Biochemist: Our target is a radical SAM C-terminal extension domain-containing protein from bacteria, and the binder is a 64-residue miniprotein. Here are the two chains.

Target sequence: MALSAKRPGINICTHIILGLPGEDREMMMESAKVIGDMGVNGVKIHLLYVVRGTALEAMYQNGDYTPLAQQEYVDLVCDFIERLPKEMIIQRITGDPHASELVAPAWAGRYRETFNMIQHTLEDRASYQGKYHYQGSI

Starting binder sequence: MLIDIEIEEPTPELVEELAEEAKEYNVPFVIRAKDGEVLYVYVPPEFGYYAPYFSVRFLLEYLR

Predicted structure:
Amino acid sequence: MALSAKRPGINICTHIILGLPGEDREMMMESAKVIGDMGVNGVKIHLLYVVRGTALEAMYQNGDYTPLAQQEYVDLVCDFIERLPKEMIIQRITGDPHASELVAPAWAGRYRETFNMIQHTLEDRASYQGKYHYQGSI
Amino acid sequence: MLIDIEIEEPTPELVEELAEEAKEYNVPFVIRAKDGEVLYVYVPPEFGYYAPYFSVRFLLEYLR
Repeated sequence: MALSAKRPGINICTHIILGLPGEDREMMMESAKVIGDMGVNGVKIHLLYVVRGTALEAMYQNGDYTPLAQQEYVDLVCDFIERLPKEMIIQRITGDPHASELVAPAWAGRYRETFNMIQHTLEDRASYQGKYHYQGSI
Repeated sequence: MLIDIEIEEPTPELVEELAEEAKEYNVPFVIRAKDGEVLYVYVPPEFGYYAPYFSVRFLLEYLR
């Protein structure tokens, strides 16, 4: 059964948001497995950030939602990348929010810093994309 | 998760076929022509529980 990226003239990218309310690490890593099993061409990885005028902003102001800390996000992205097929194109590894809409977290606007932290974390782990991608589908 | 499908040479039959296949994943998806024209959008009922967490602008960014 396949929404397979190998069909000519069809290009498939998945978007995944990390840090949804109620989402834990296990759920996020299961998403990496599902994406890998789908055989899509690429993936865009996004941080959930709090945008002005949304219900999430209300949850944030009430203390019902706390965005991921920067290193927390970095660690999760690295965990996620380690579980993606080696050949999958990662088209985005974090968001780049418009400053006028961003309520939190403040670090969400620091794309280069977050990107560098992701690279350094993978290097510190002696790790790489696909390190934990196990055959069993695709 | 959101699936973004681009078709170089769309036909109604191909769009319908891909939409039916994509619905099996039970996640939002968009099907676009190469020029960016949106040909099909699906948001499953259970995903609506999470819609309050996203701004309209954020969702539109995903659908582009």

Biochemist: How does the starting design sit?

Structural biologist: Its first strand lies alongside the target strand running from Ile10 to His15, with backbone hydrogen bonds from Leu2, Asp4, Glu6 and Glu8. Helix 1 places Leu14 and Leu18 against the target's Ile10, and Glu17 and Glu21 form salt bridges with its Arg7. At the far end, Tyr53, Phe54 and Tyr62 cover a greasy patch that includes Ile17, Leu20, Pro21 and Leu56. Nothing here has been tested at the bench: the structures and the effects of every swap are model predictions.

Biochemist: The first design combines Leu2Gln, Ile3Leu and Glu17Leu. Leu2 rests against the target's His15, Ile3 touches Leu3 and Met38, and Glu17 pairs with Arg7. What happens?

Structural biologist: The trio is predicted to be strongly harmful, so the start remains the working design. The binder shifts on the target, Gln2 loses its backbone bond to His15, and Leu17 touches nothing steadily. Losing the charge partner for Arg7 probably contributes, but the three effects can't be separated.

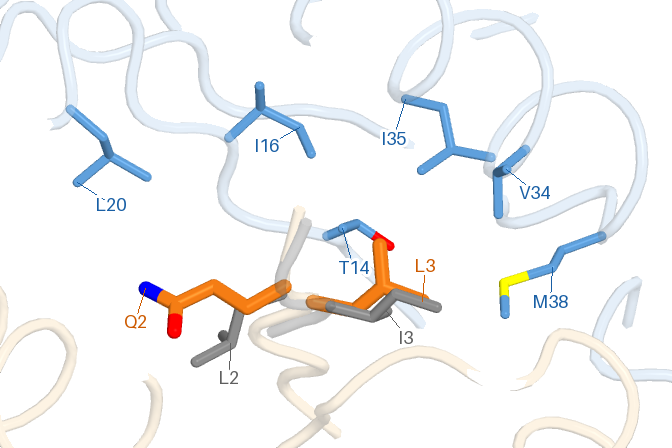
Close-up of Leu2Gln and Ile3Leu, old side chains gray and new ones orange, with the target's Thr14, Ile16, Leu20, Val34, Ile35 and Met38 in blue; the old binder is laid onto the new pose. Here and below, any dashes link polar atoms that lie close in one sampled model; a bond that most other predictions lack is treated as absent in the text.

Biochemist: Next is a single swap on helix 3, Phe58Gln. Phe58 has no steady contact with the target. Does glutamine change that?

Structural biologist: Yes, and the swap is predicted to boost binding, so it is carried forward. The Gln58 side chain hydrogen-bonds to the backbone of the target's Tyr49 and rests against Tyr49 and Val51. A polar side chain that can hydrogen-bond likely suits this exposed backbone better than a phenyl ring does.

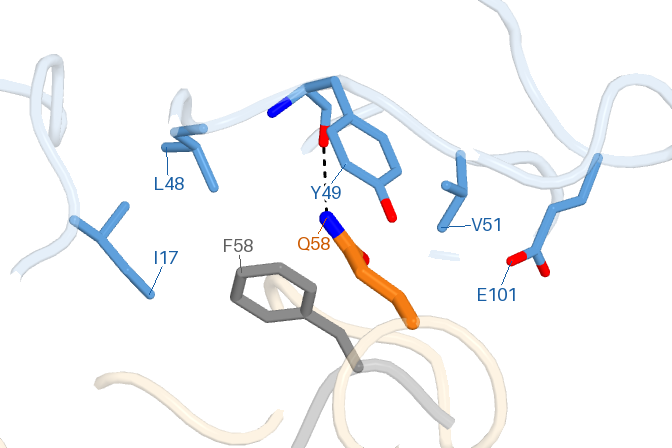
Close-up of Phe58Gln, with the target's Ile17, Leu48, Tyr49, Val51 and Glu101.

Biochemist: With Gln58 in place, take Phe54Leu, in the loop between helices 2 and 3. Phe54 lies against the target's Ile17 and Leu48.

Structural biologist: That swap is predicted to be deleterious, and the working design stands. Leu54 still meets Ile17 but no longer reaches Leu48. The smaller side chain probably fills less of the greasy pocket. Nearby, Ser55 also loses its hydrogen bond to the target's Glu101.

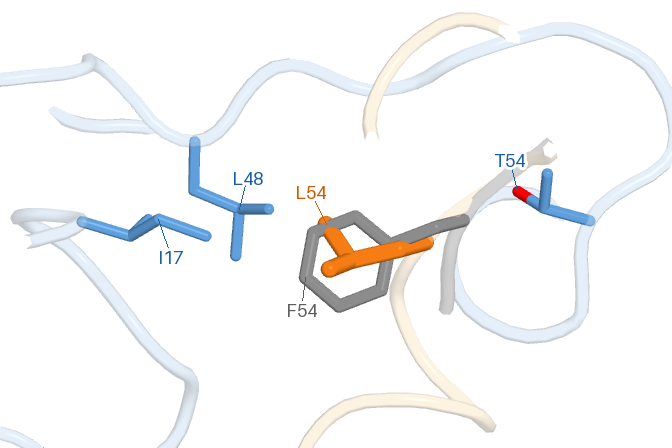
Close-up of Phe54Leu, with the target's Ile17, Leu48 and Thr54.

Biochemist: Now Phe54Leu comes with Glu20Arg and Val41Asn. Neither Glu20, on helix 1, nor Val41, on strand 3, touches the target. Do the additions matter?

Structural biologist: This design too is predicted to destabilize the complex, so it is set aside. Arg20 and Asn41 make no steady contact either, while Leu54 again keeps Ile17 and loses Leu48. The shortfall at position 54 may well explain the result, though the other two swaps can't be cleared.

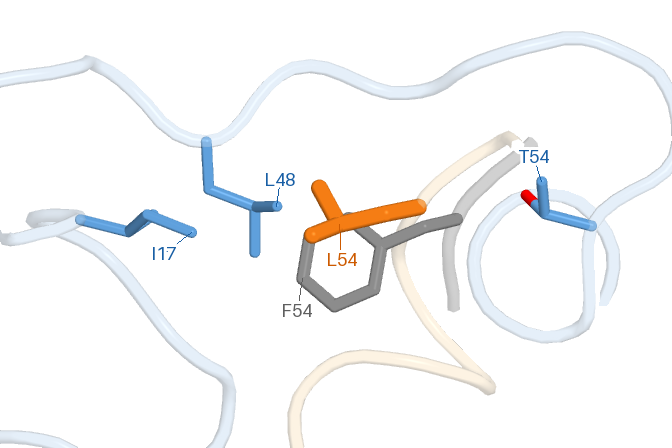
Close-up of Phe54Leu, made together with Glu20Arg and Val41Asn, with the target's Ile17, Leu48 and Thr54.

Biochemist: Another triple: Glu6Tyr, Tyr49Lys and Pro52Gln. Glu6 shares a backbone hydrogen bond with the target's Asn11, the binder's own Tyr49 touches nothing, and Pro52 has a backbone bond with Ala55.

Structural biologist: Together they are predicted to be beneficial, and all three join the working design. Both backbone bonds survive, and Gln52 now also rests against Ala55. That added contact may help, but Tyr6 and Lys49 gain no listed contact of their own, and no one swap can take the credit.

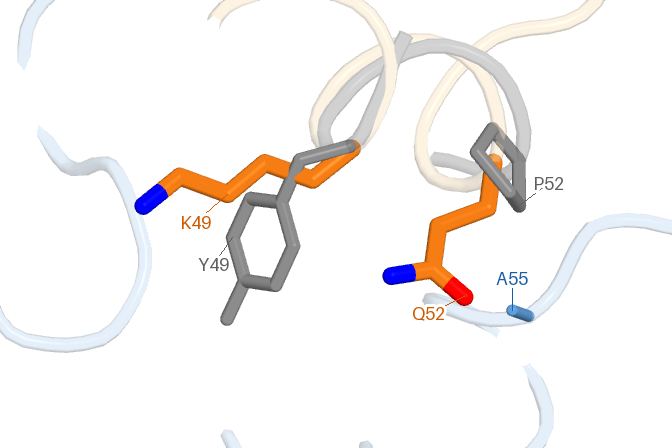
Close-up of Pro52Gln and Tyr49Lys, with the target's Ala55.

Biochemist: Staying on strand 1, consider Ile7Tyr. Ile7 only grazes the target's Gly9. Would a larger ring find more to hold?

Structural biologist: It does, yet the swap is predicted to diminish binding, and the working design is unchanged. Tyr7 lies against Ile10, but Leu14 gives up its own contact with that residue. The bulky ring may simply be displacing a good neighbor.

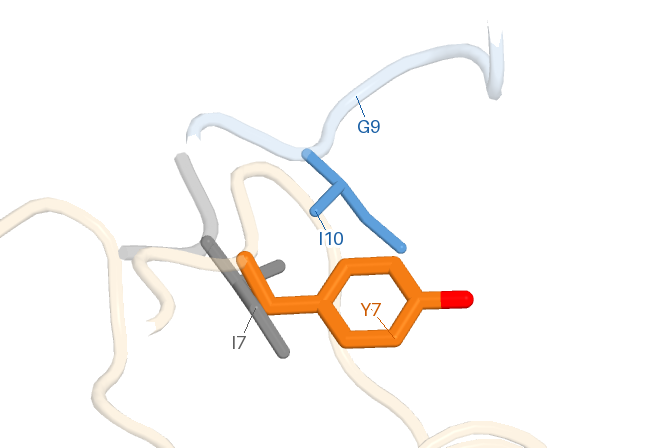
Close-up of Ile7Tyr, with the target's Gly9 and Ile10.

Biochemist: The next design returns Tyr6 to glutamate, as Tyr6Glu, and adds Glu24Gly and Phe54Leu. Tyr6 has its backbone bond to Asn11, Glu24 brushes the target's Met1, and Phe54 covers Ile17 and Leu48.

Structural biologist: The set is predicted to be highly deleterious, so none of it is kept. Glu6 retains the backbone bond, Gly24 touches nothing, and Leu54 loses Leu48 once more. Asp4 also loses its side-chain contacts with Cys13 and His15. The smaller residue at 54 is a likely contributor, but the share due to each swap is unknown.

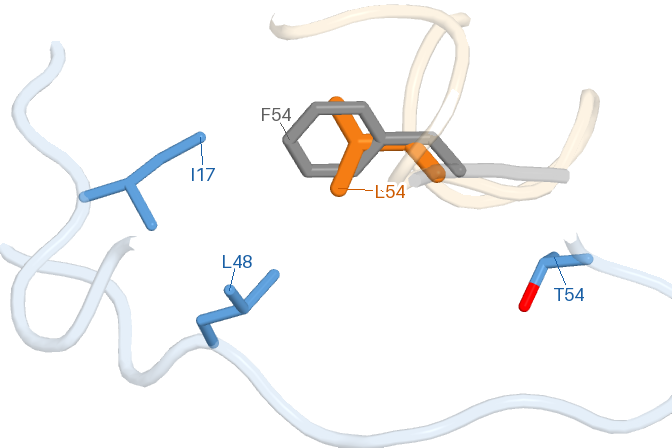
Close-up of Phe54Leu, made together with Tyr6Glu and Glu24Gly, with the target's Ile17, Leu48 and Thr54.

Biochemist: Then come Glu17Arg, Glu24Ile and Tyr62Leu. Glu17 pairs with Arg7 and Glu24 grazes Met1. Tyr62, on helix 3, lies against Ile17, His46 and Tyr49, and its side chain hydrogen-bonds to the backbone of Leu47.

Structural biologist: As a group they are predicted to be harmful, and the working design holds. Arg17 puts like charge near Arg7, Ile24 still only grazes Met1, and Leu62 is left touching just His15. Repulsion at 17 and the lost tyrosine contacts are both plausible causes, not separated here.

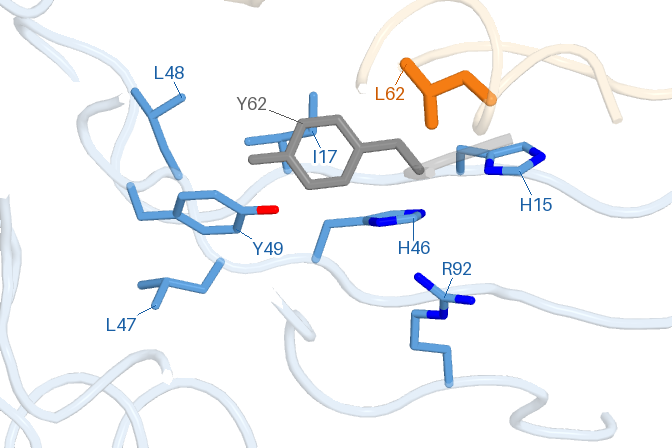
Close-up of Tyr62Leu, with the target's His15, Ile17, His46, Leu47, Leu48, Tyr49 and Arg92.

Biochemist: How about Leu2Ser, Leu18Gln and Phe54Asn? The old residues rest against His15, Ile10, and the Ile17 and Leu48 pair, in that order.

Structural biologist: The model expects a severe loss of binding, so this design is dropped. Ser2 keeps its backbone bond but not its side-chain contact with His15, Gln18 still meets Ile10, and Asn54 touches nothing steadily. Putting small or polar groups where greasy ones sat is the likely trouble, in proportions we can't assign.

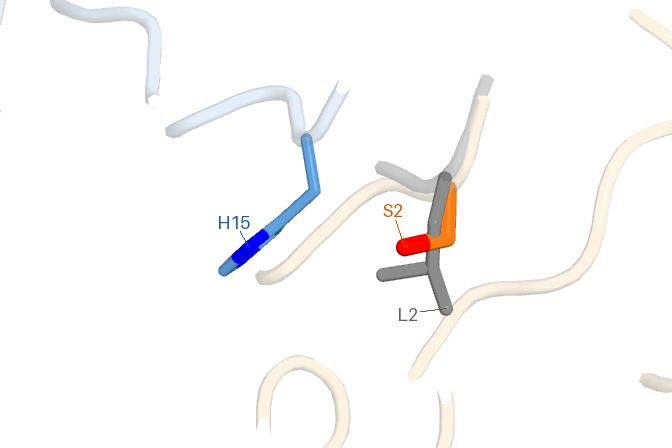
Close-up of Leu2Ser, with the target's His15.

Biochemist: Position 2 changes again in Leu2Glu, Ile3Val and Tyr25His. Ile3 touches Leu3 and Met38. Tyr25, on helix 1, covers the same two residues and hydrogen-bonds to the backbone of Leu3.

Structural biologist: This combination is predicted to destabilize the complex markedly; the working design stays. Glu2 keeps both its backbone bond and its contact with His15, but Val3 is reduced to grazing touches. His25 loses Met38 and bonds to the backbone of Met1 instead. The smaller side chains at 3 and 25 probably cover less greasy surface.

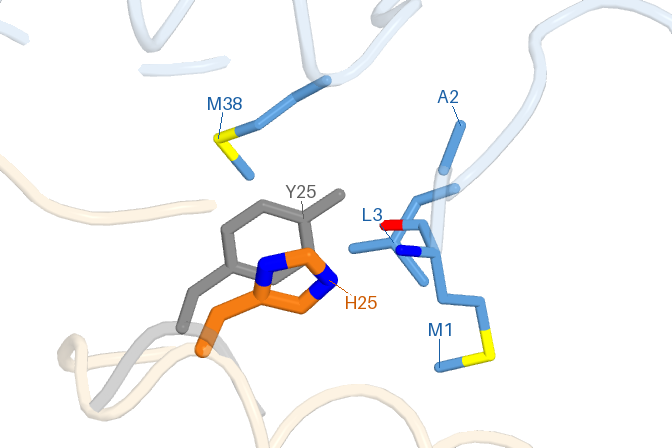
Close-up of Tyr25His, with the target's Met1, Ala2, Leu3 and Met38.

Biochemist: Next, Asp4Asn, Ile5Met and Leu63Lys. Asp4 contacts Cys13 and hydrogen-bonds to His15, Ile5 sits on Ile12, and Leu63 rests on His15.

Structural biologist: The three are predicted to be very harmful together, and they go no further. Asn4 keeps its backbone bond to Cys13 but loses His15, and Lys63 loses His15 as well. Met5 still covers Ile12. Weaker contact around His15 is the likeliest thread, with the blame shared.

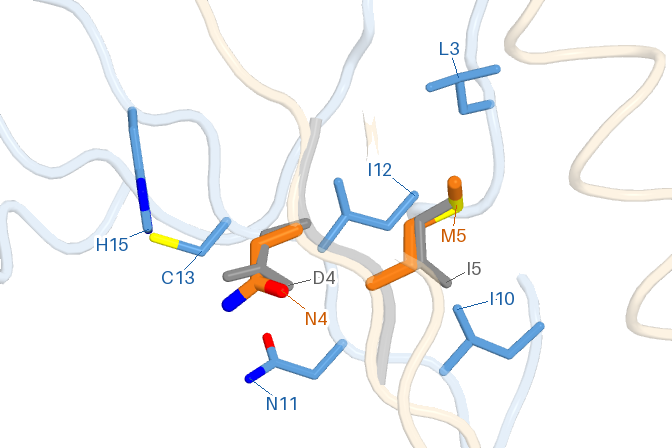
Close-up of Asp4Asn and Ile5Met, with the target's Leu3, Ile10, Asn11, Ile12, Cys13 and His15.

Biochemist: Back toward helix 1, with Ile7Leu, Leu14Tyr and Glu21Lys. Ile7 grazes Gly9, Leu14 rests on Ile10, and Glu21 pairs with Arg7.

Structural biologist: The trio is predicted to be deleterious, so the working design remains. Leu7 picks up Ile10, and Tyr14 turns to Arg7 with a hydrogen bond. Lys21, however, sets a positive charge near the positive Arg7. That repulsion may outweigh the new contacts, though nothing isolates it.

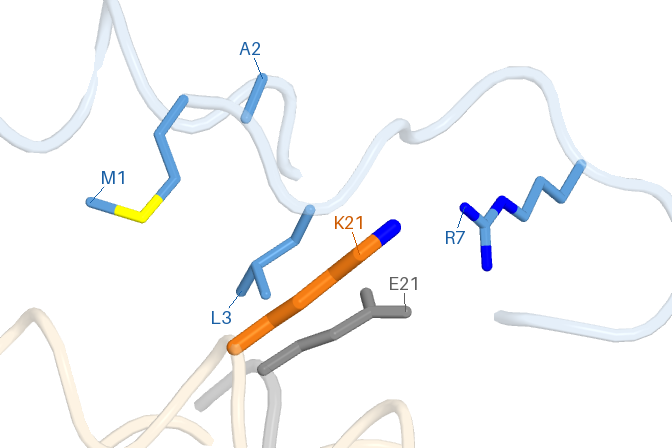
Close-up of Glu21Lys, with the target's Met1, Ala2, Leu3 and Arg7.

Biochemist: A quieter one: Met1Leu, alone. The binder's Met1 touches Thr14, Ile35 and Met38.

Structural biologist: Even so, it is predicted to diminish binding, and methionine stays. Leu1 holds on to Thr14 and Ile35 but loses Met38. Leucine's shorter side chain probably can't cover all three.

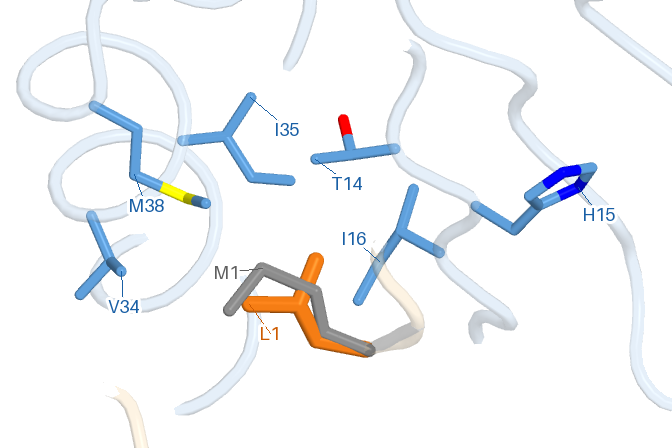
Close-up of Met1Leu, with the target's Thr14, His15, Ile16, Val34, Ile35 and Met38.

Biochemist: On helix 2, what does Tyr53Glu do? Tyr53 lies on the target's Pro21 and Leu56.

Structural biologist: It is predicted to be severely harmful, and the tyrosine is retained. Glu53 has no steady contact, and neighboring Gln52 loses its contacts with Ala55. A charged side chain is a poor match for a proline and a leucine, which likely accounts for much of this.

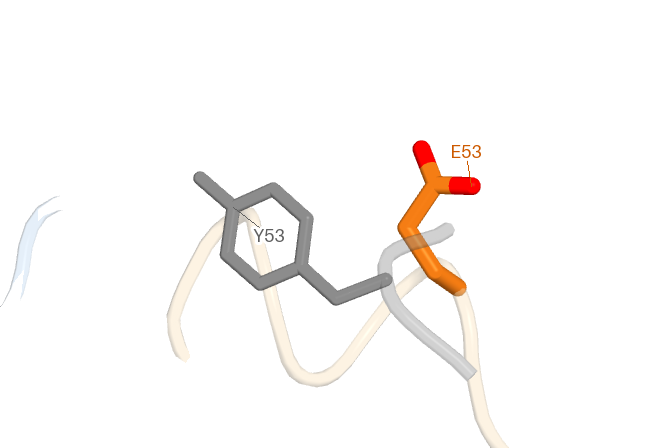
Close-up of Tyr53Glu, with the old binder laid onto the new pose; no target residue is close enough to be drawn.

Biochemist: At the very end of the chain is Arg64Phe. Arg64 hydrogen-bonds through its backbone to Lys44 and Arg92.

Structural biologist: The swap is predicted to destabilize the complex, so arginine stays. Phe64 makes no steady contact, and Asp4 loses its side-chain contacts with Cys13 and His15. Because the lost bonds at 64 came from the backbone, side-chain chemistry doesn't plainly explain the result.

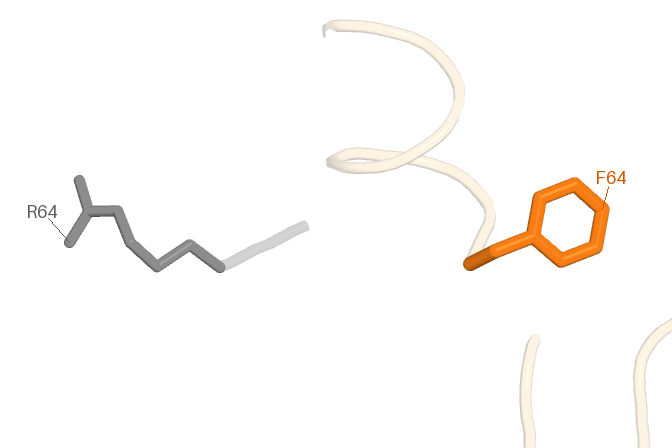
Close-up of Arg64Phe, with the old binder laid onto the new pose; no target residue is close enough to be drawn.

Biochemist: Leu2Ala now tests position 2 by itself. Leu2 has a backbone bond to His15 and a side chain resting on it.

Structural biologist: Alone, it is predicted to be strongly deleterious, and leucine is kept. Ala2 preserves the backbone bond but not the side-chain contact. The small methyl group probably leaves His15 poorly covered.

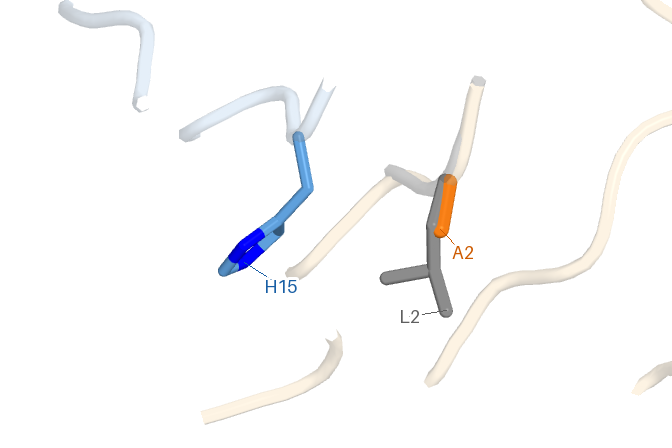
Close-up of Leu2Ala, with the target's His15.

Biochemist: One more triple: Glu8Thr, Gln52Trp and Tyr62Asn. Glu8 meets Gly9, Gln52 holds Ala55, and Tyr62 has its broad set of contacts on helix 3.

Structural biologist: Binding is predicted to fall sharply, so the working design is untouched. Thr8 even gains a side-chain bond to the backbone of Gly9, but Trp52 barely reaches Ala55, and Asn62 only grazes His46, Tyr49 and Arg92. Losing the large aromatic ring at 62 is a likely factor, alongside the change at 52.

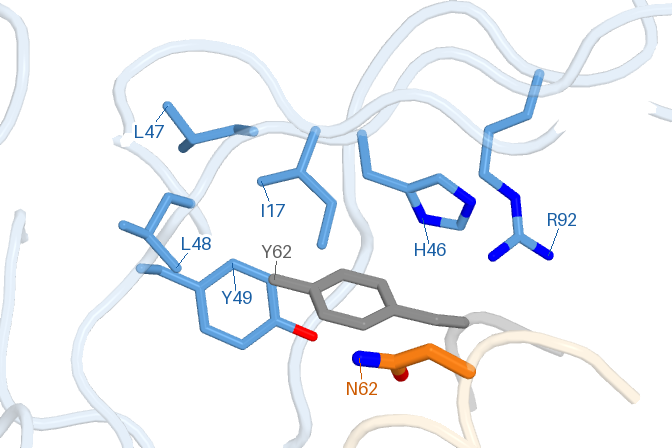
Close-up of Tyr62Asn, with the target's Ile17, His46, Leu47, Leu48, Tyr49 and Arg92.

Biochemist: And Leu63Phe, alone? Leu63 rests on His15.

Structural biologist: It is predicted to be harmful, and leucine stays. Phe63 has no steady contact, and Asp4 loses its side-chain hold on His15 too. The larger ring may not fit the space that leucine fills.

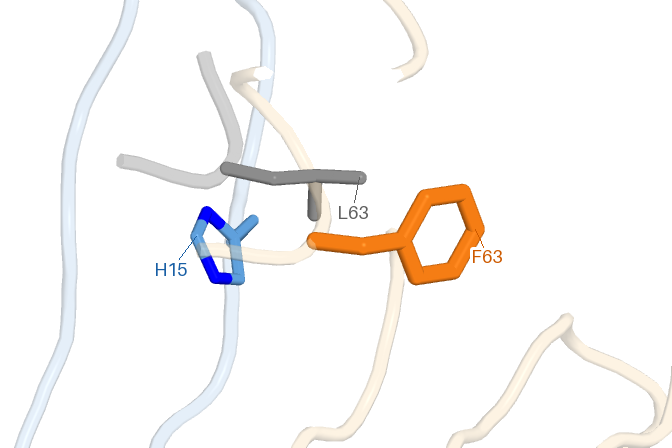
Close-up of Leu63Phe, with the target's His15.

Biochemist: So which design ends up best?

Structural biologist: The one carrying Phe58Gln, Glu6Tyr, Tyr49Lys and Pro52Gln. It is predicted to bind far better than the start, though whether it binds at all is unknown.

Final binder sequence: MLIDIYIEEPTPELVEELAEEAKEYNVPFVIRAKDGEVLYVYVPPEFGKYAQYFSVRQLLEYLR

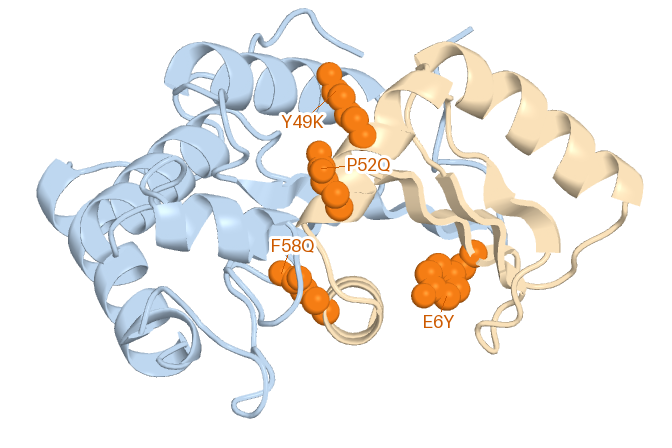
The whole final complex, target pale blue and binder pale orange, with the side chains that differ from the start as orange spheres.

Biochemist: What does this target want from a binder?

Structural biologist: The predictions favor a first strand that pairs with the target's strand from Gly9 to His15, but pairing isn't enough. Leu2 needs its greasy bulk over His15, since alanine keeps the backbone bond and still loses heavily. They also favor methionine at 1 and leucine at 63, where each single swap tried costs binding.

At the far end, they favor large aromatics: Phe54 over Ile17 and Leu48, and Tyr53 over Pro21 and Leu56. Tyr62 looks similar, though it changed only in company. Beside that patch, Gln58 is the clearest gain, a polar side chain reaching the backbone of Tyr49.

Near Arg7, acids at 17 and 21 look sensible, and positive charges there look risky, but those swaps were never tested alone. The main things to avoid are trimming greasy side chains that already fit, putting charge against Pro21 and Leu56, and assuming that a new contact, like that of Tyr7, pays for the one it displaces.